# Side-chain replacements in a minibinder for EutQ

The target is the ethanolamine utilization protein EutQ from Alphaproteobacteria.

Target sequence: MTQTKSPARLVKFTDLEFTPRAEGGDQAQLANICSSADGSELGCGMARLRNARLEWTVKYDEVLYVVEGQVRVHTPDGVLTANSKDSIWLPAGTPLVYEAEDALVFFAIHPANWAETKSD

Starting binder: SEEEEYLRELLEFARENGLLEEFEAEFDGEEAREFARLYARFLSDSGYGKSPKVAYEMAKYVMRREKAAR

Backbone model:
Amino acid sequence: MTQTKSPARLVKFTDLEFTPRAEGGDQAQLANICSSADGSELGCGMARLRNARLEWTVKYDEVLYVVEGQVRVHTPDGVLTANSKDSIWLPAGTPLVYEAEDALVFFAIHPANWAETKSD
Amino acid sequence: SEEEEYLRELLEFARENGLLEEFEAEFDGEEAREFARLYARFLSDSGYGKSPKVAYEMAKYVMRREKAAR
Repeated sequence: MTQTKSPARLVKFTDLEFTPRAEGGDQAQLANICSSADGSELGCGMARLRNARLEWTVKYDEVLYVVEGQVRVHTPDGVLTANSKDSIWLPAGTPLVYEAEDALVFFAIHPANWAETKSD
Repeated sequence: SEEEEYLRELLEFARENGLLEEFEAEFDGEEAREFARLYARFLSDSGYGKSPKVAYEMAKYVMRREKAAR
């Protein structure tokens, strides 16, 4: 069953609404670009990281793209250090620690509704 | 032994956090010792914050991946 999808649109960086992350909001602010509210299976947004050390296990497949700064992602296999223009692939189930002093990242995840549904 | 101490610490963490039944259902005695070695390694690494929760999750991930490859 397919939800009605929002039409194609421009999302200007300057119009993004950054809000504190539910956990660690003093370290990370997030802004949505698209989500399940658009009828999309792809979720995208941006994150601003400030003196961040955030523990997480991704519940989705994720790509991070570093727009500005450096992000270090500690994984079971070591530390992935990404600078501006680098990408990090994080498959669902990966336990990690995000670490950054001052960074801006784009992220894309699948499925977009990971937080709202338990059905596979 | 040092391995036995880490195993006790691991099992205590699992029990205190409601994870023990899941752990015991998934990992037998030899696997539990392997898990404990990984747990100790991640727990000892300051870059991972010396967090038992992080160490447990990372050790579990490695164990599951290695078992799937066997």

All structures and outcomes here are computer predictions, and none has been measured.

## 1. Met58→Phe

Met58, in the binder's fourth helix, rests against target residues Thr75, Pro76, Pro95 and Leu96. The calculation favors its replacement by phenylalanine, and this candidate becomes the reference.

The ring keeps those contacts and also reaches the target's His74. Binder Tyr48 meanwhile gains packing on target Val97 and loses a hydrogen bond to the Thr75 backbone. A flat, rigid ring probably covers this largely nonpolar patch better than flexible methionine.

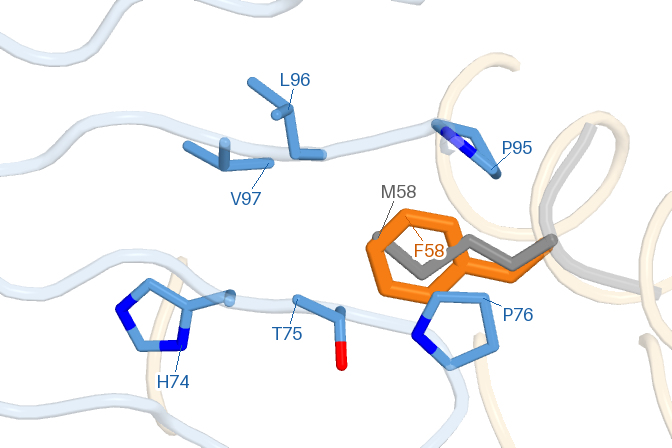
Met58→Phe among target His74, Thr75, Pro76, Pro95, Leu96 and Val97, with the old side chain gray, the new one orange and target residues blue. Only one of the repeated predictions is pictured each time, with dashes for its possible hydrogen bonds; only those that persist from model to model count as bonds in the text.

## 2. Phe42→Tyr and Arg65→Leu

Phe42, in the binder's third helix, lies against target Pro76, while Arg65, in the fourth, forms a salt bridge with target Asp77. The candidate is strongly disfavored.

Tyr42 keeps the packing and adds a hydrogen bond to the Pro76 backbone, but Leu65 finds no lasting partner. The lost charge pair is the likelier cause, although the replacements are not tested separately.

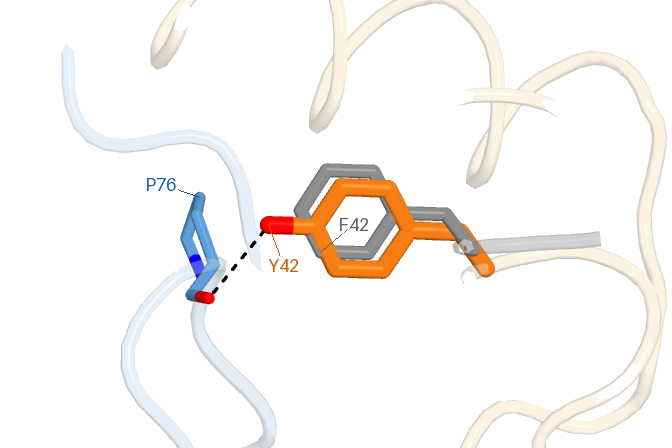
Phe42→Tyr beside target Pro76.

## 3. Tyr48→Ser and Arg65→Tyr

The binder's loop residue Tyr48 lays its ring on target His74 and Val97 and makes a backbone hydrogen bond to target Arg53. Binder Arg65 pairs with target Asp77. Replacing both is disfavored by the calculation.

Ser48 preserves the backbone bond, which needs no particular side chain, but loses the packing. Tyr65 makes no persistent contact. Either loss could contribute.

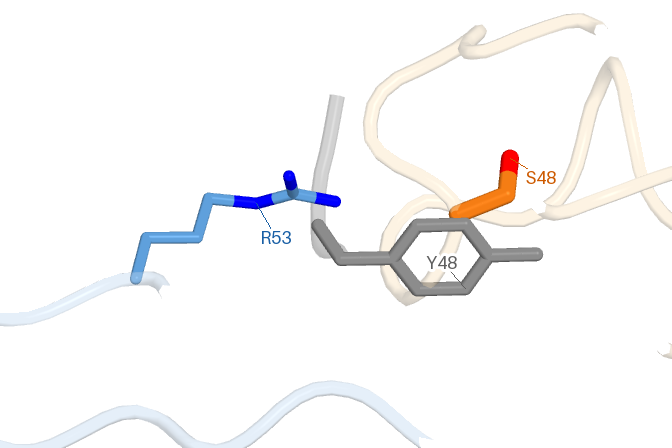
Tyr48→Ser near target Arg53, with the old binder superimposed on the new pose.

## 4. Phe42→Met and Ser51→Glu

Binder Phe42 contacts target Pro76, and Ser51, in the binder's loop, is hydrogen-bonded to target Glu55. The calculation disfavors this pair, so the reference stands.

Met42 still lies against Pro76, whereas Glu51 brings a negative charge close to Glu55. Trading a hydrogen bond for repulsion is a plausible cause, though losing the ring at 42 may also matter.

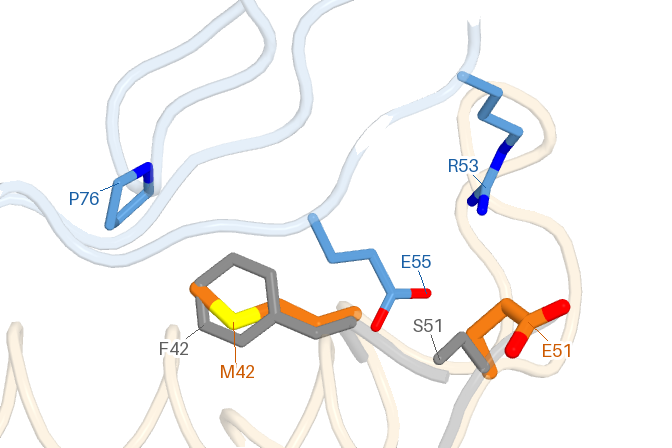
Ser51→Glu and Phe42→Met with target Arg53, Glu55 and Pro76.

## 5. Ser51→Pro and Phe58→Val

In the reference, binder Ser51 bonds to target Glu55, and binder Phe58 covers the target patch of His74, Thr75, Pro76, Pro95 and Leu96. This candidate is heavily disfavored.

Its placement on the target is too uncertain for contacts to be read. Proline lacks serine's hydroxyl and constrains the loop, while valine is much smaller than phenylalanine, so either could be responsible.

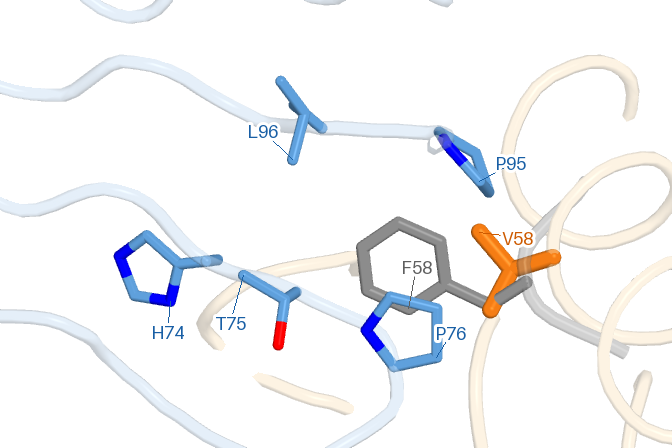
Phe58→Val with target His74, Thr75, Pro76, Pro95 and Leu96.

## 6. Val54→Tyr

Val54, in the binder's fourth helix, sits against target Glu55 and Val97. Tyrosine here is disfavored.

The larger side chain still touches Glu55 but meets target Trp56 in place of Val97, and binder Gly49 gains a backbone hydrogen bond to target Arg53. These additions evidently do not compensate, which suggests that a compact side chain fits better beside Val97.

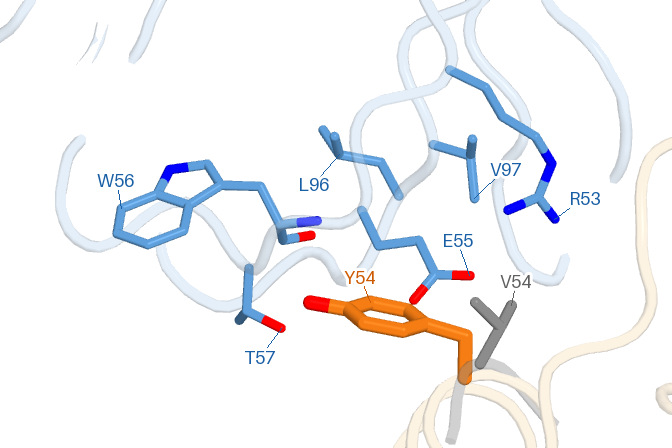
Val54→Tyr with target Arg53, Glu55, Trp56, Thr57, Leu96 and Val97.

## 7. Phe42→Tyr and Lys50→Tyr

Binder Phe42 rests on target Pro76, while Lys50, in the binder's loop, has no regular partner on the target. The calculation favors this candidate, and it becomes the reference, carrying both tyrosines forward along with Phe58.

Tyr42 keeps its packing and hydrogen-bonds to the Pro76 backbone. Tyr50 both packs against and hydrogen-bonds to target His74, and binder Tyr48 exchanges its contact with target Val97 for one with Val79. Tyrosine seems to suit these sites by offering a ring and a polar tip together, but the gain cannot be assigned to either replacement alone.

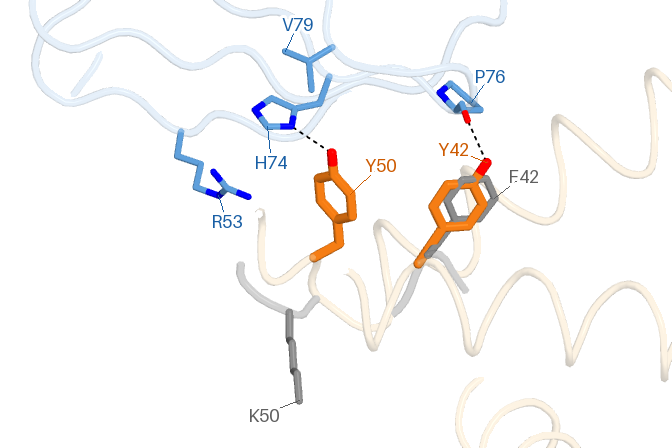
Phe42→Tyr and Lys50→Tyr with target Arg53, His74, Pro76 and Val79.

## 8. Arg65→His

Binder Arg65 still forms its salt bridge with target Asp77. Histidine in its place is strongly disfavored by the calculation.

His65 holds no stable contact with the target. Shorter than arginine and mostly uncharged at neutral pH, it probably offers neither the reach nor the charge required. This single replacement supports the view that losing the bridge also hurt the Leu65 and Tyr65 candidates.

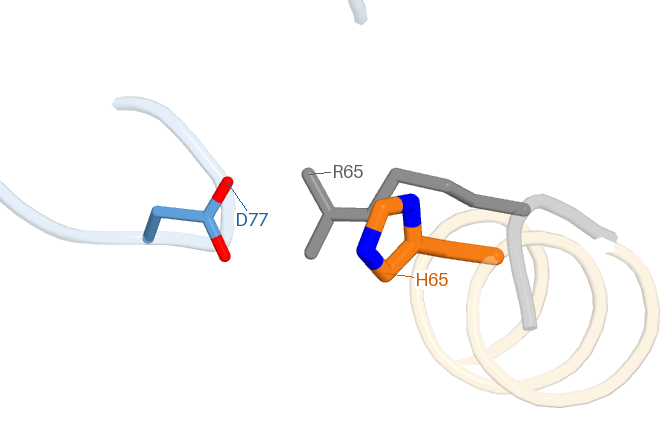
Arg65→His near target Asp77.

## 9. Val62→Arg and Met63→Val

Both residues belong to the binder's fourth helix, where Val62 only grazes target Pro76 and Met63 makes no sustained target contact. The calculation is essentially indifferent to the pair, and the reference is kept.

Arg62 now lies against Pro76, while Val63 remains unengaged. The added contact brings no evident benefit, perhaps because other binder residues already cover that proline.

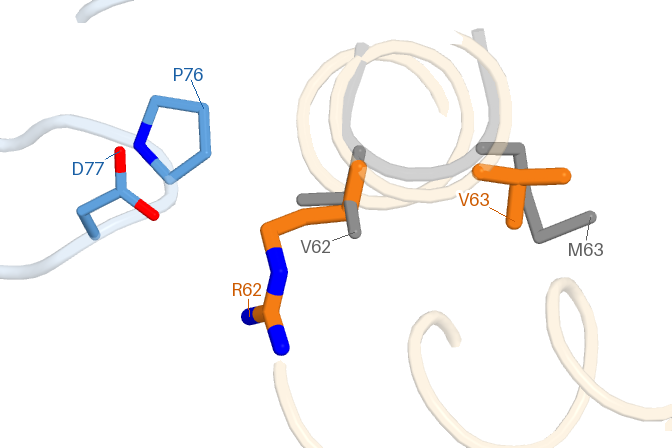
Val62→Arg and Met63→Val with target Pro76 and Asp77.

## 10. Phe58→Asn

Binder Phe58 spans the target surface from His74, Thr75 and Pro76 across to Pro95 and Leu96. Asparagine is disfavored by a wide margin.

No reliable binding arrangement is predicted. A small polar amide is probably a poor substitute for a ring against proline and leucine, and the result implies that much of the interface depends on this position.

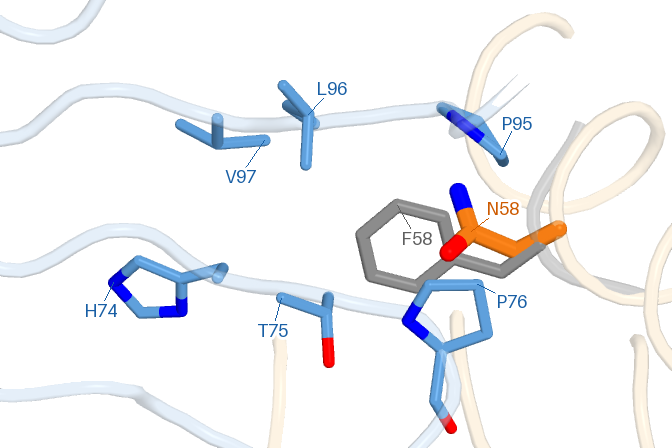
Phe58→Asn with target His74, Thr75, Pro76, Pro95, Leu96 and Val97.

## 11. Ser51→Met and Phe58→Trp

Binder Ser51 supplies the hydrogen bond to target Glu55, and binder Phe58 occupies the patch between target Pro76 and Pro95. The calculation strongly disfavors this combination.

Met51 loses the bond and gains nothing lasting. Trp58 retains phenylalanine's contacts and extends to target Val97, but binder Val54 loses its own contact there. The larger ring may crowd its neighbor, although that cost cannot be separated from the loss of the serine.

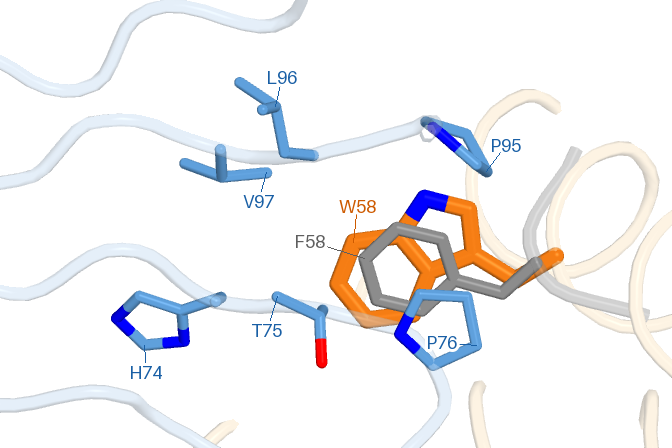
Phe58→Trp with target His74, Thr75, Pro76, Pro95, Leu96 and Val97.

## 12. Ser46→Lys and Val62→Arg

Ser46, in the binder's loop, does not regularly touch the target, and binder Val62 just brushes target Pro76. The candidate is neither favored nor disfavored, leaving the reference in place.

Lys46 finds no partner, and Arg62 again meets Pro76. Binder Tyr48 now packs against target Arg53, giving up its backbone bond to that residue and its contact with target Val79. These changes appear to be minor or to offset one another.

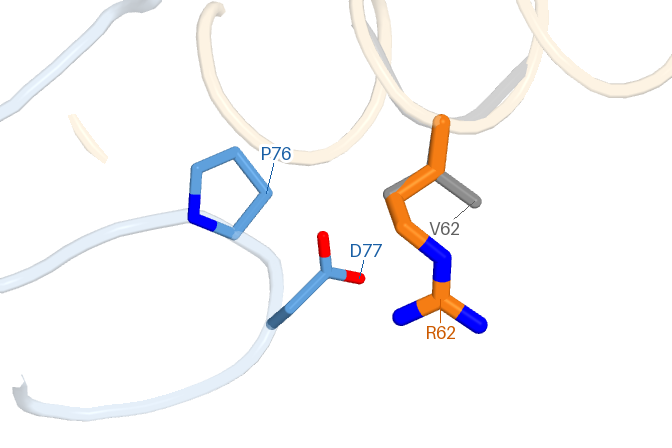
Val62→Arg with target Pro76 and Asp77.

## 13. Phe58→Tyr

This replacement adds only a hydroxyl to the binder ring that contacts target His74, Thr75, Pro76, Pro95 and Leu96. It is sharply disfavored.

Tyr58 hydrogen-bonds to the backbone of target His74 and Val97 and keeps its packing on Thr75, Pro76 and Pro95, but no longer packs on His74 or Leu96. Accommodating the hydroxyl probably shifts the ring and strips water from a polar group, costs that the new bonds do not repay.

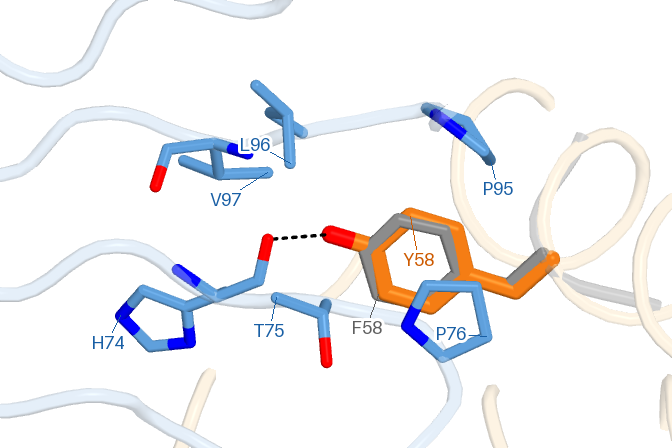
Phe58→Tyr with target His74, Thr75, Pro76, Pro95, Leu96 and Val97.

## 14. Phe58→Tyr and Arg65→Gln

Binder Phe58 provides the packing around target Pro76 and Pro95, and binder Arg65 the charge pair with target Asp77. Together, their replacements are heavily disfavored by the calculation.

The model cannot place this binder with confidence. Tyr58 is already costly alone, and neutral glutamine cannot form a salt bridge, so the two probably compound each other.

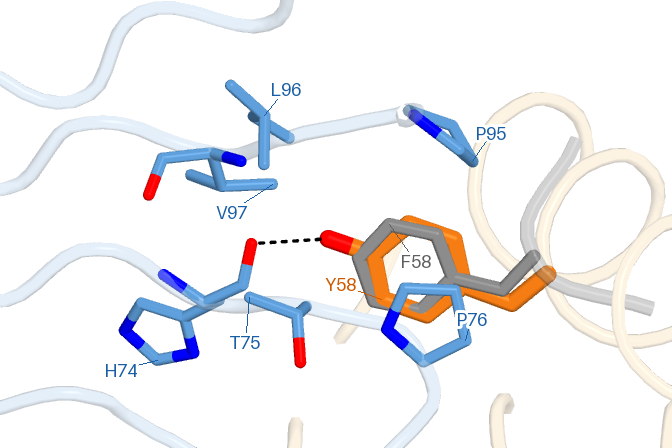
Phe58→Tyr, as part of the double replacement, with target His74, Thr75, Pro76, Pro95, Leu96 and Val97.

## 15. Val62→Arg

Binder Val62, with its glancing contact on target Pro76, is now replaced on its own. The calculation shows no real preference, and valine stays.

Arg62 packs against Pro76 but forms no salt bridge with the neighboring Asp77. The result agrees with both earlier Arg62 candidates and suggests a tolerant position at the edge of the interface.

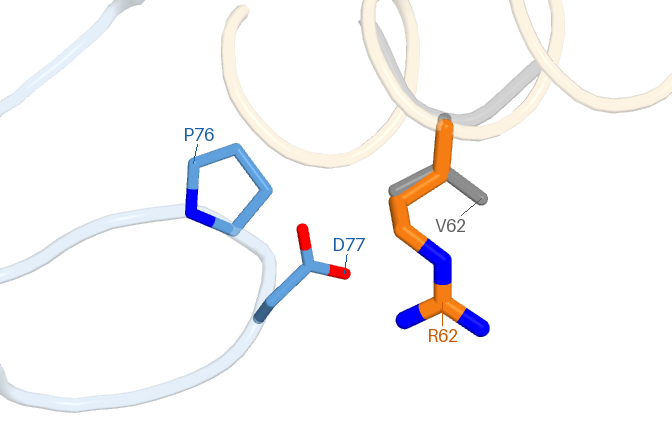
Val62→Arg alone, with target Pro76 and Asp77.

## 16. Glu57→Met and Phe58→Ile

Glu57, in the binder's fourth helix, makes only slight contact with the target's Thr57 and Pro95, while binder Phe58 lies on the adjoining patch. The calculation disfavors the candidate by a large margin.

No dependable pose emerges. Isoleucine is nonpolar, but its branched shape probably cannot reproduce the broad face of a ring. The contribution of Met57 is unknown.

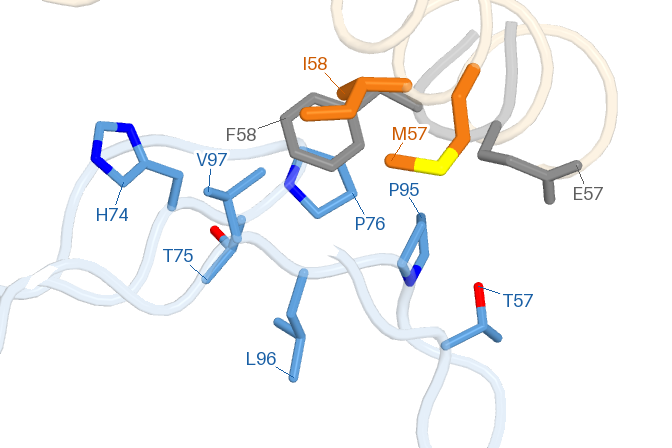
Phe58→Ile and Glu57→Met with target Thr57, His74, Thr75, Pro76, Pro95, Leu96 and Val97.

## 17. Glu57→Asn and Phe58→Glu

Binder Glu57 skims target Thr57 and Pro95, and binder Phe58 contacts target His74, Thr75, Pro76, Pro95 and Leu96. This pair is strongly disfavored.

The predicted placement is too doubtful to assign contacts. Glu58 would put a charge on a largely nonpolar surface, which is the likelier explanation, though Asn57 is not tested alone.

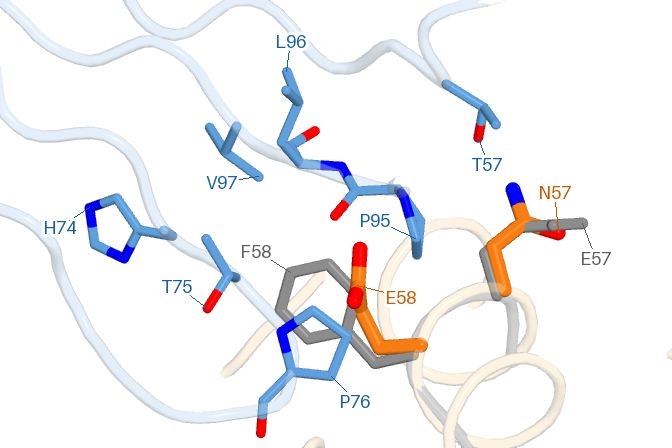
Phe58→Glu and Glu57→Asn, superimposed on the reference pose, with target Thr57, His74, Thr75, Pro76, Pro95, Leu96 and Val97.

## What EutQ asks of a binder

The best design is candidate 7, which carries Met58→Phe, Phe42→Tyr and Lys50→Tyr. The calculation strongly favors it over the starting binder and predicts its interface with confidence.

Final binder: SEEEEYLRELLEFARENGLLEEFEAEFDGEEAREFARLYARYLSDSGYGYSPKVAYEFAKYVMRREKAAR

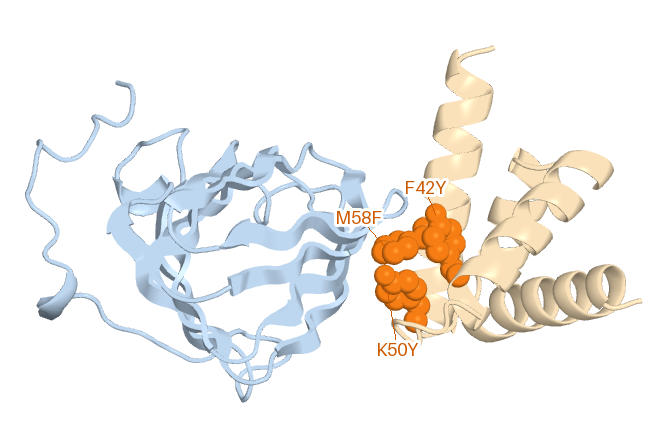
The whole final complex, with the target pale blue, the binder pale orange and the side chains that differ from the start as orange spheres.

The predictions favor phenylalanine at binder position 58, against target His74, Thr75, Pro76, Pro95 and Leu96. Methionine serves less well, and asparagine and tyrosine are each very costly. Candidates with valine, isoleucine, tryptophan or glutamate there also fare badly, though each carries a second replacement. Arginine is preferred at binder position 65, where it pairs with target Asp77.

Around these anchors, the predictions favor tyrosines at binder positions 42 and 50, taken as a pair, which combine packing with hydrogen bonds to target Pro76 and His74. They prefer compact valine to tyrosine at 54, beside target Val97. Less directly, they support keeping binder Tyr48 against target His74 and Val79, and binder Ser51 as a small hydrogen-bond donor to target Glu55. Binder Tyr61 rests on target Pro76 and Pro95 but is untested, while positions 46, 62 and 63 tolerate the replacements tried.

The changes to avoid, according to the predictions, are a polar group or a differently shaped side chain at 58, loss of the positive charge at 65, bulk at 54 and probably an acid facing target Glu55.